Target, an acyl-coenzyme A thioesterase (THEM4) from Paenibacillaceae: MDGLESMLAKGKDTFWGFLGCEFISGDGTEVKIALDAKEHHLNSMGIVHGGVLTSLMDQTMGMVATAAKNIDNVVTTNLNVHFLAPMKEGRLIVTAIVLHEAGRSLTLEARIHDSEGILGCISTGTFRVVSR
Starting antibody, heavy and light variable domains: VH: DVQLQESGPSLVKPSQTLSLTCSVTGDSNPNAIYSWIRKFPGNRLEYMGYVLEKGITYYNPSLKSRISITRDTSKNQYYLDLNSVTTEDTATYYCANLELTYWGQGTLVTVSA VL: DIVLTQSPATLSVTPGNSVSLSCRASQSVENFLHWYQQKSHESPRLLIKFATTLESGIPSRFSGSGSGTDFTLSINSVETEDFGMYFCQQSYRTLYTFGGGTKLEIK

Predicted structure:
């Protein structure tokens, strides 16, 4: 079982399942997921919580990093998140890609669109293969 | 409203570097992302790539050895450099936002001796 | 790369009639398929996003259908301003690709 397939098999009882994420597609270069954002994903202003958006991007980056290294012991070392537009209740599409690999490190990008195609946020991040 | 305008030389000699500028006005979002796309004679469109931050880019793999996309945030300008051009790089070059909803007018670049 | 094949290459129509343009993907792109119009000496203009969603400001005579690998752009009662090139584009992968285009021209 490859690293991404193993990660998805475990995911329903983890933060993945708690958020309500849906896998769309992925390989070692690119992963796409969705979330149907519900009332409990919203902040007190009635838009999707920035922590939820950040969590979705971190999750998706972790998935593509896992697929790229074919190993499940990669961890986030840095995230830089830019919130571009408020995102409303409804379907969110999250994409993460590998921009660069060097040794044990990966540089990644993730972004979230709504179903209307509005880009709500984008992030860069670094992940690292760690020793067990 | 967001407006994009490409500028640069219309004629480049083979083996030289094609260099273009995209000037963006009317967009107050400093985190907006802009792409380069080209249209060859015969109407084939090719996505070229984008820049997120200094040193953080996405490039079409077919161009990766020859392409450089950079930005100057203080001028809100985005730059395309395509090295070692041949006549096969003759195309109309566009800049557009990442969602491809806003496009510049395009600039024709001819590569000829 | 995901290849998008558009057909027909040229479609001649008398204004007032309806037409359908085809885009076929080499693998599933789900609903991540978009349609553009480009007239002579103009930039591409987004018409339909995510296979079926009409872009704001586009006339309702335009519509899109399909998912997966087979997509259709329909124009009900073609008007003279509709003549030009039509392209499909996929955003299923970060490497966007475009169809070869369909030229819509007056019969």
């Amino acid at each position: 079982m490859d690293g991404l397939e193993s990660m998805l098999a475990k995911g329903k009882d983890t933060f993945w399942g708690f958020l309500g994420c849906e896998f769309i597609s992925g390989d070692g270069t690119e992963v796409k997921i969705a979330l149907d954002a519900k009332e409990h994903h919203l902040n007190s202003m009635g838009i999707v919580h920035g922590g939820v958006l950040t969590s979705l991007m971190d999750q998706t980056m972790g998935m593509v990093a896992t697929a790229a290294k074919n190993i499940d012991n990669v961890v986030t070392t840095n995230l830089n998140v830019h919130f571009l537009a408020p995102m409303k209740e409804g379907r969110l599409i999250v994409t993460a890609i590998v921009l660069h690999e060097a040794g044990r490190s990966l540089t990644l990008e993730a972004r979230i669109h709504d179903s209307e195609g509005i880009l709500g946020c984008i992030s860069t991040g670094t992940f690292r293969v760690v020793s067990r | 409203d967001v407006q994009l305008q490409e500028s640069g030389p219309s004629l480049v000699k083979p083996s030289q570097t094609l260099s273009l500028t995209c000037s963006v006005t009317g967009d107050s979002n400093p985190n907006a992302i802009y792409s380069w796309i080209r249209k060859f004679p015969g109407n084939r469109l090719e996505y070229m790539g984008y820049v997120l931050e200094k040193g953080i880019t996405y490039y079409n793999p077919s161009l990766k050895s020859r392409i450089s996309i950079t930005r100057d945030t203080s001028k809100n300008q985005y730059y395309l450099d395509l090295n070692s051009v041949t006549t096969e790089d003759t195309a109309t070059y566009y800049c557009a936002n990442l969602e491809l909803t806003y496009w510049g007018q395009g600039t024709l670049v001819t590569v000829s001796a | 790369d995901i290849v998008l094949t558009q057909s027909p290459a040229t479609l001649s129509v008398t204004p007032g009639n309806s037409v359908s343009l085809s885009c076929r993907a080499s693998q599933s792109v789900e609903n991540f398929l978009h349609w553009y119009q480009q007239k002579s000496h103009e930039s591409p203009r987004l018409l339909i996003k995510f296979a079926t969603t009409l872009e704001s400001g586009i006339p309702s005579r335009f519509s899109g259908s399909g998912s997966g690998t087979d997509f259709t752009l329909s124009i009900n009662s073609v008007e003279t301003e509709d003549f030009g090139m039509y392209f499909c584009q996929q955003s299923y992968r970060t490497l966007y690709t475009f169809g070869g285009g369909t030229k819509l021209e007056i019969k």

The site is the face of a β-sheet plus the loops at its edge. Greasy residues (I24, I93, I97, I122) lie among charged ones: acidic D27, E30, E109 and E116, basic K32 and R111. The heavy chain covers H82, E109, R111 and I122; the light chain covers the stretch from I24 to K32 and the loop around E116. Binder residues are numbered sequentially along each chain. Every structure and every outcome described here comes from a computer model, not from a laboratory measurement. The starting antibody is the first baseline, and each mutant is compared with the best design so far.

What happens when light Y92, in CDR-L3, becomes isoleucine (Y92I)? The tyrosine rests on target S25 and little else. The mutant's predicted affinity is higher, so it becomes the baseline. I92 now touches I24, S25 and K32. A likely reason is that a purely greasy side chain suits I24 better than a ring carrying a hydroxyl. Contacts shift elsewhere too: heavy E99 now hydrogen-bonds to H113, while heavy L52 leaves I122.

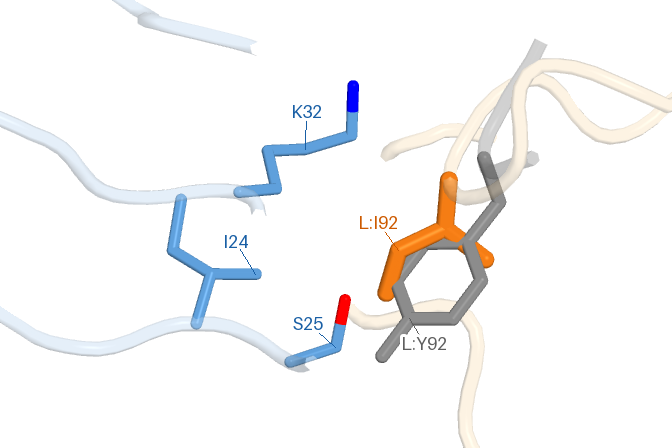
Light Y92I, with the old side chain in gray, the new one in orange and target residues I24, S25 and K32 in blue. The close-ups each come from a single predicted structure, whose polar contacts are dashed; a bond that most other predictions lack is treated as absent in the text.

Can a small greasy residue stand in for heavy Y50, in CDR-H2? The mutation is Y50V. The tyrosine hydrogen-bonds to E109 and R111 and lies against E109. The mutant scores far below the baseline in the prediction, and the baseline stays. The model no longer places the antibody with confidence, so no new contacts can be read. Valine has no hydroxyl and cannot make those hydrogen bonds, which probably matters here.

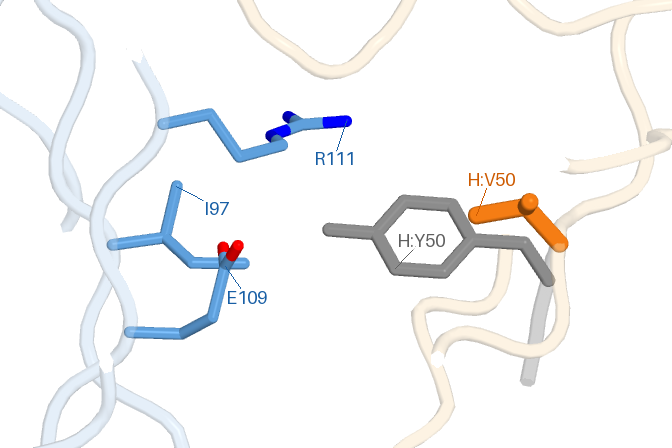
Heavy Y50V beside target residues I97, E109 and R111.

What do heavy N31Y + light R93K do together? Heavy N31, in CDR-H1, touches H82, L84 and I122. Light R93, in CDR-L3, forms salt bridges with D27 and E30 and hydrogen-bonds to T29. The double mutant comes out ahead in the prediction and becomes the baseline. Y31 touches the same three residues, while K93 keeps only the salt bridge with D27. The larger, aromatic Y31 may cover its neighbors more fully, but the two mutations are not separated, so neither gets the credit.

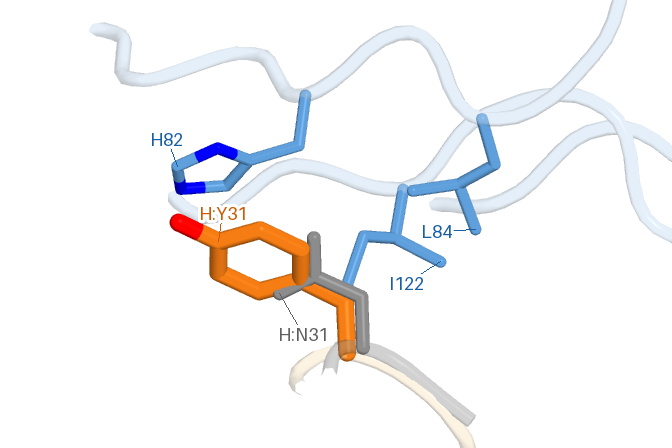
Heavy N31Y beside target residues H82, L84 and I122.

Does heavy position 52, in CDR-H2, prefer a polar side chain? The mutation is L52Q, and the leucine lies against E109. Predicted binding is weaker, and the baseline stays. Q52 now hydrogen-bonds to E109, so a new polar contact does not guarantee a gain. Perhaps losing leucine's greasy surface costs more than the hydrogen bond returns, at least with these neighbors.

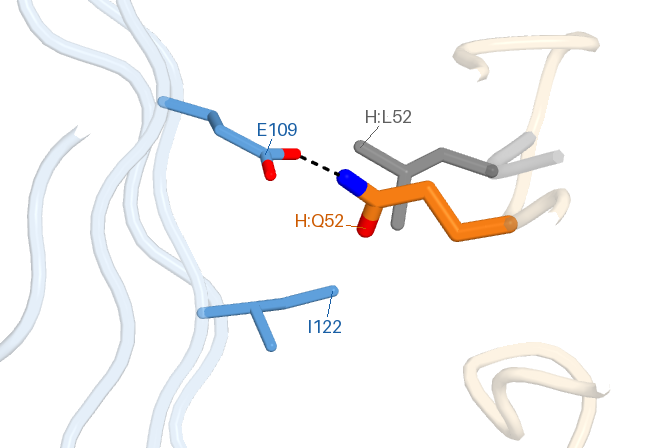
Heavy L52Q beside target residues E109 and I122.

How does the interface take two new tyrosines, heavy L98Y + light F32Y? Heavy L98, in CDR-H3, lies against R111. Light F32, in CDR-L1, sits among I24, K32 and I93. The mutant is predicted to impair binding severely, and the baseline stays. The model finds no dependable placement for it. F32Y adds a polar hydroxyl beside two isoleucines, and L98Y adds bulk; either could be the problem, and the pair does not say which.

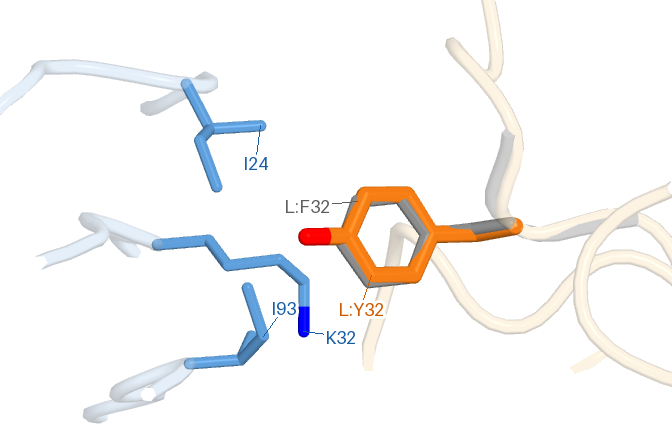
Light F32Y, laid onto the earlier pose, beside target residues I24, K32 and I93.

Would more positive charge suit acidic E109? The mutations are heavy Y50R + heavy L52K + light F50N. Heavy Y50 hydrogen-bonds to E109 and R111, heavy L52 touches E109, and light F50, in CDR-L2, touches G117. This mutant lands far behind the baseline in the prediction, and the baseline stays. Again no reliable pose emerges. The new charges may be drawn to E109, but they also arrive near R111, which would repel them. With three mutations at once, the blame cannot be divided.

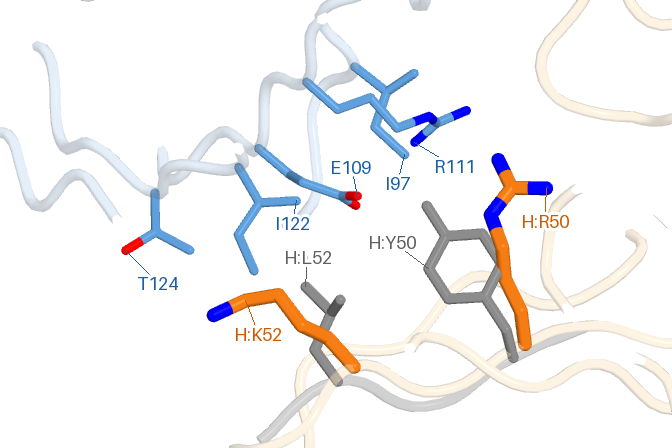
Heavy Y50R and L52K, laid onto the earlier pose, beside target residues I97, E109, R111, I122 and T124.

What if heavy L52Q returns in company, as heavy L52Q + heavy K54E + light K93R? Heavy L52 touches E109, heavy K54, also in CDR-H2, has no steady contact, and light K93 has its salt bridge with D27. Predicted affinity is higher, and this mutant becomes the baseline. R93 now bridges both D27 and E30, Q52 rests on I122, and E54 still has no steady partner. Arginine's second acidic partner is a plausible source of the gain. L52Q alone is predicted to weaken binding, so its companions, or the combination, must matter.

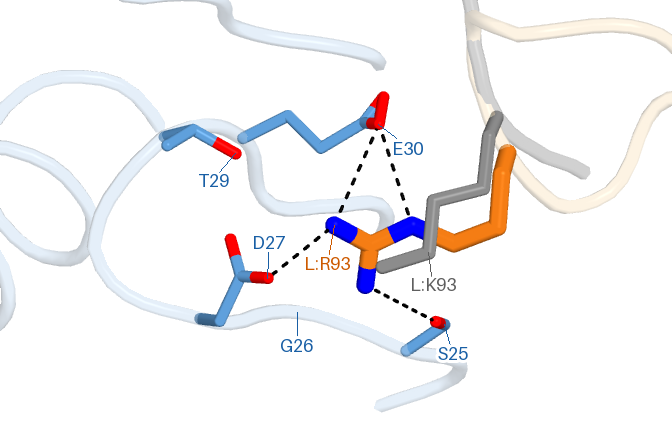
Light K93R beside target residues S25, G26, D27, T29 and E30.

Does an aromatic ring do better at heavy position 52? The mutation is Q52F, and the glutamine rests on I122. The mutant scores below the baseline in the prediction, so the baseline stays. F52 reaches both H82 and I122, yet heavy Y31 lets go of I122 and heavy Y50 no longer lies against R111. The bulky ring may be crowding its neighbors, gaining its own contacts at their expense.

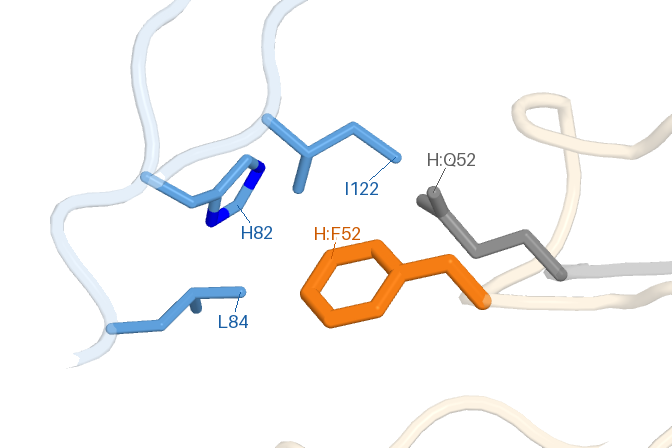
Heavy Q52F beside target residues H82, L84 and I122.

What follows from heavy L98S + light T94V? Heavy L98 lies against R111. Light T94, in CDR-L3, hydrogen-bonds to target E30 through both its backbone and its side chain, and also touches I97. Predicted binding is far weaker, and the baseline stays. S98 only grazes H113, while V94 keeps the backbone hydrogen bond but loses the side-chain one. Serine is probably too small to cover R111 as leucine does, though the cost of each mutation stays unknown.

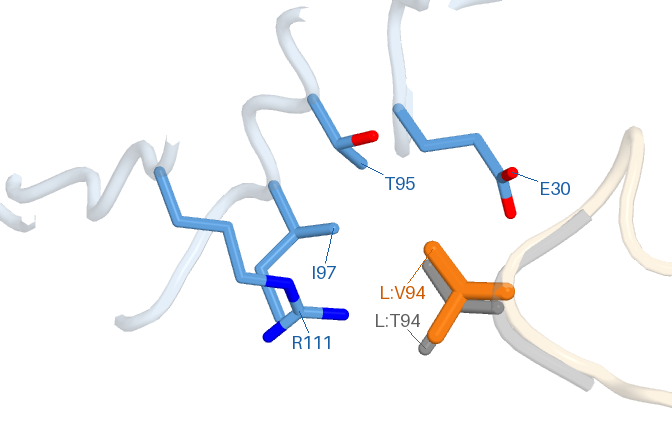
Light T94V beside target residues E30, T95, I97 and R111.

Can lysine alone replace heavy Y50? The mutation is Y50K. The tyrosine hydrogen-bonds to E109 and R111 and lies against both. The mutant falls far behind in the prediction, and the baseline stays. The model cannot settle on a pose. Lysine could attract E109, but its positive charge would also face R111, a likely source of trouble.

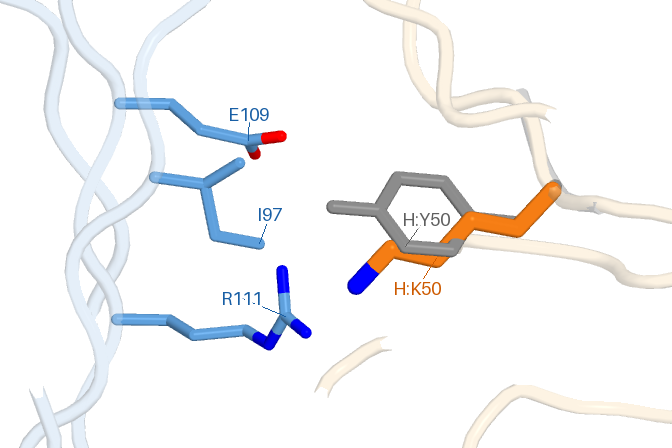
Heavy Y50K, laid onto the earlier pose, beside target residues E109, R111 and I97.

And what does arginine do at heavy position 98? The mutation is L98R, and the leucine lies against R111. Predicted affinity is much lower, and the baseline stays. R98 ends up close to R111, positive beside positive, and repulsion is the simplest explanation. Heavy Y50 and heavy I56 also lose their packing against E109.

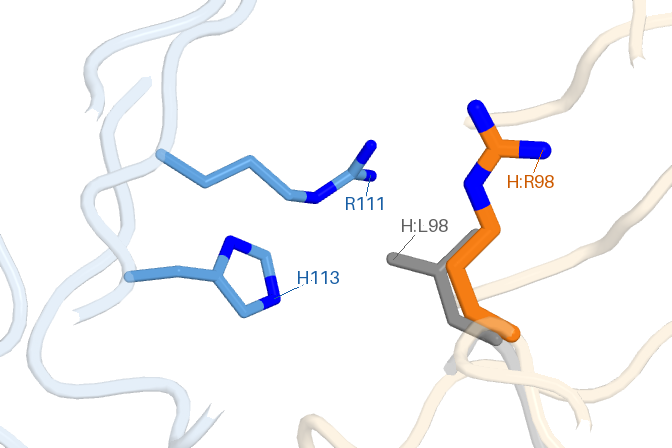
Heavy L98R beside target residues R111 and H113.

Does heavy position 31 need its ring? The mutations are heavy Y31R + heavy I56V. Y31 hydrogen-bonds to H82 and touches L84 and I122; I56, in CDR-H2, touches E109 and T124. The mutant is predicted to impair binding badly, and the baseline stays. Yet R31 keeps every one of those contacts, V56 merely trades T124 for L99, and heavy Q52 even gains a hydrogen bond to E109. The contacts do not explain so large a drop.

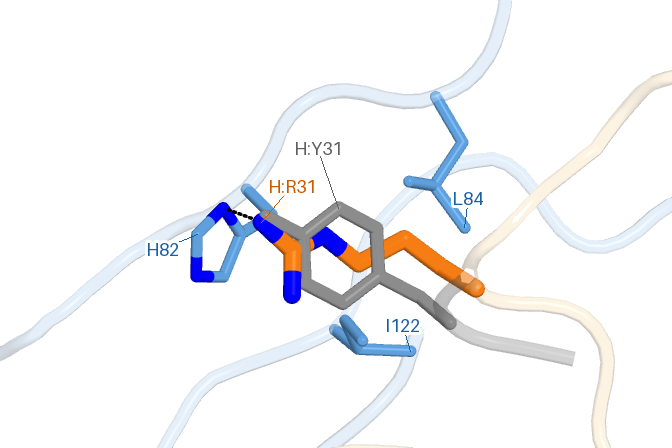
Heavy Y31R beside target residues H82, L84 and I122.

What do heavy N29H + heavy L98N + light F50L change? Heavy N29, in CDR-H1, is only marginally near L84, heavy L98 lies against R111, and light F50 touches G117. The mutant scores far below the baseline in the prediction, and the baseline stays. H29 gains contact with L84, but N98 and L50 keep only faint touches, on R111 and S115. Polar asparagine probably covers R111 less well than leucine, though the three effects cannot be separated.

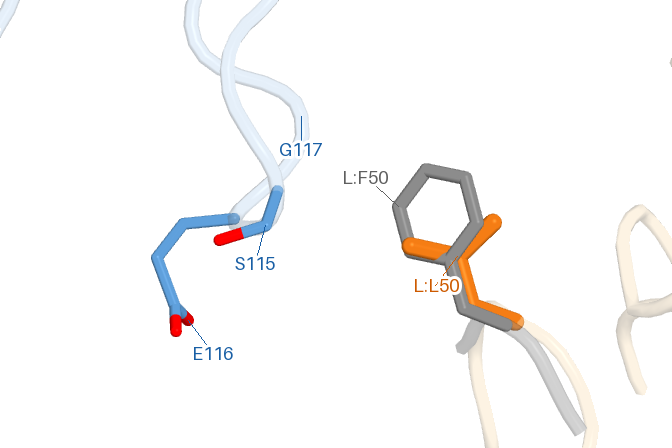
Light F50L beside target residues S115, E116 and G117.

How does the light chain's greasy patch respond to F32R + I92L? F32 sits among I24, K32 and I93, and I92 touches I24 and S25. Predicted binding is far weaker, and the baseline stays. No trustworthy pose remains. F32R puts a positive charge near K32 and is the likelier culprit, but I92L is not tested alone.

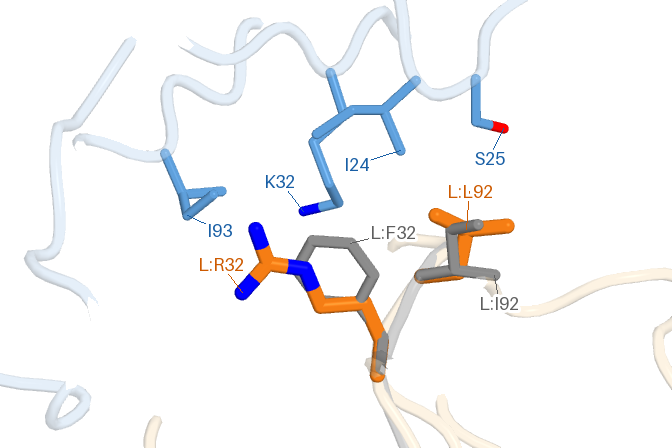
Light F32R and I92L, laid onto the earlier pose, beside target residues I24, S25, K32 and I93.

Is light E30, in CDR-L1, a liability? It sits close to target E22, negative near negative. The mutations are light E30S + light T53Y, and T53, in CDR-L2, lies at the fringe of E116. The mutant comes out far behind in the prediction, and the baseline stays. The model gives no confident placement, so removing the apparent clash of charges brings no predicted benefit in this pair. The contacts do not say why.

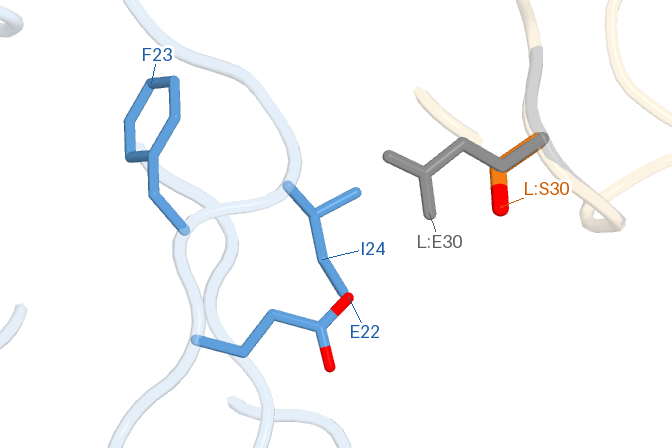
Light E30S, laid onto the earlier pose, beside target residues E22, F23 and I24.

The best design overall is therefore the mutant that introduced heavy L52Q + heavy K54E + light K93R. Relative to the start it carries heavy N31Y, L52Q and K54E and light Y92I, with light R93 back to its original arginine, and its predicted affinity is far higher.

Final antibody, heavy and light variable domains: VH: DVQLQESGPSLVKPSQTLSLTCSVTGDSNPYAIYSWIRKFPGNRLEYMGYVQEEGITYYNPSLKSRISITRDTSKNQYYLDLNSVTTEDTATYYCANLELTYWGQGTLVTVSA VL: DIVLTQSPATLSVTPGNSVSLSCRASQSVENFLHWYQQKSHESPRLLIKFATTLESGIPSRFSGSGSGTDFTLSINSVETEDFGMYFCQQSIRTLYTFGGGTKLEIK

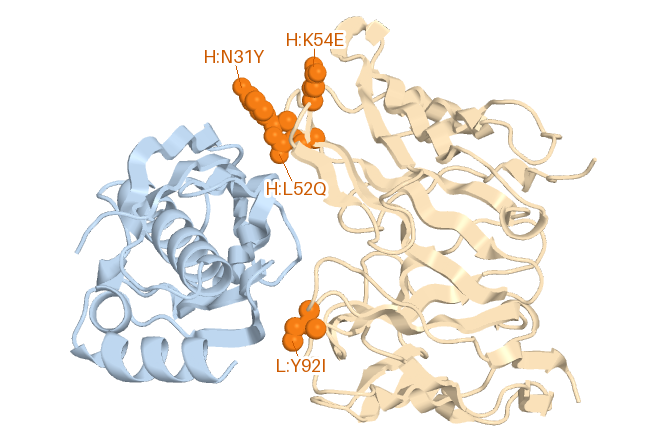
The final complex, with the target in pale blue, the antibody in pale orange and the side chains that differ from the start as orange spheres.

What does this target want from a binder? Near E109 and R111, the predictions favor a tyrosine at heavy 50, able to hydrogen-bond and pack at once; valine and lysine each fail alone. Against R111 they favor leucine at heavy 98. Arginine there is costly by itself, and tyrosine, serine and asparagine appear only in failing combinations. Heavy 31 seems to suit tyrosine, beside H82, L84 and I122, though it was never tested alone. Heavy 52 depends on its surroundings: glutamine is carried in the best design, but phenylalanine in its place is predicted to be worse.

On the light chain, the predictions favor isoleucine over tyrosine at 92, beside I24, and they favor keeping phenylalanine at 32. A positive side chain at 93 suits acidic D27 and E30, with arginine reaching both. Threonine at 94 and phenylalanine at 50 look worth keeping, though their replacements were tested only in company. Above all, avoid adding positive charge near R111, and do not judge a mutation by its contacts alone.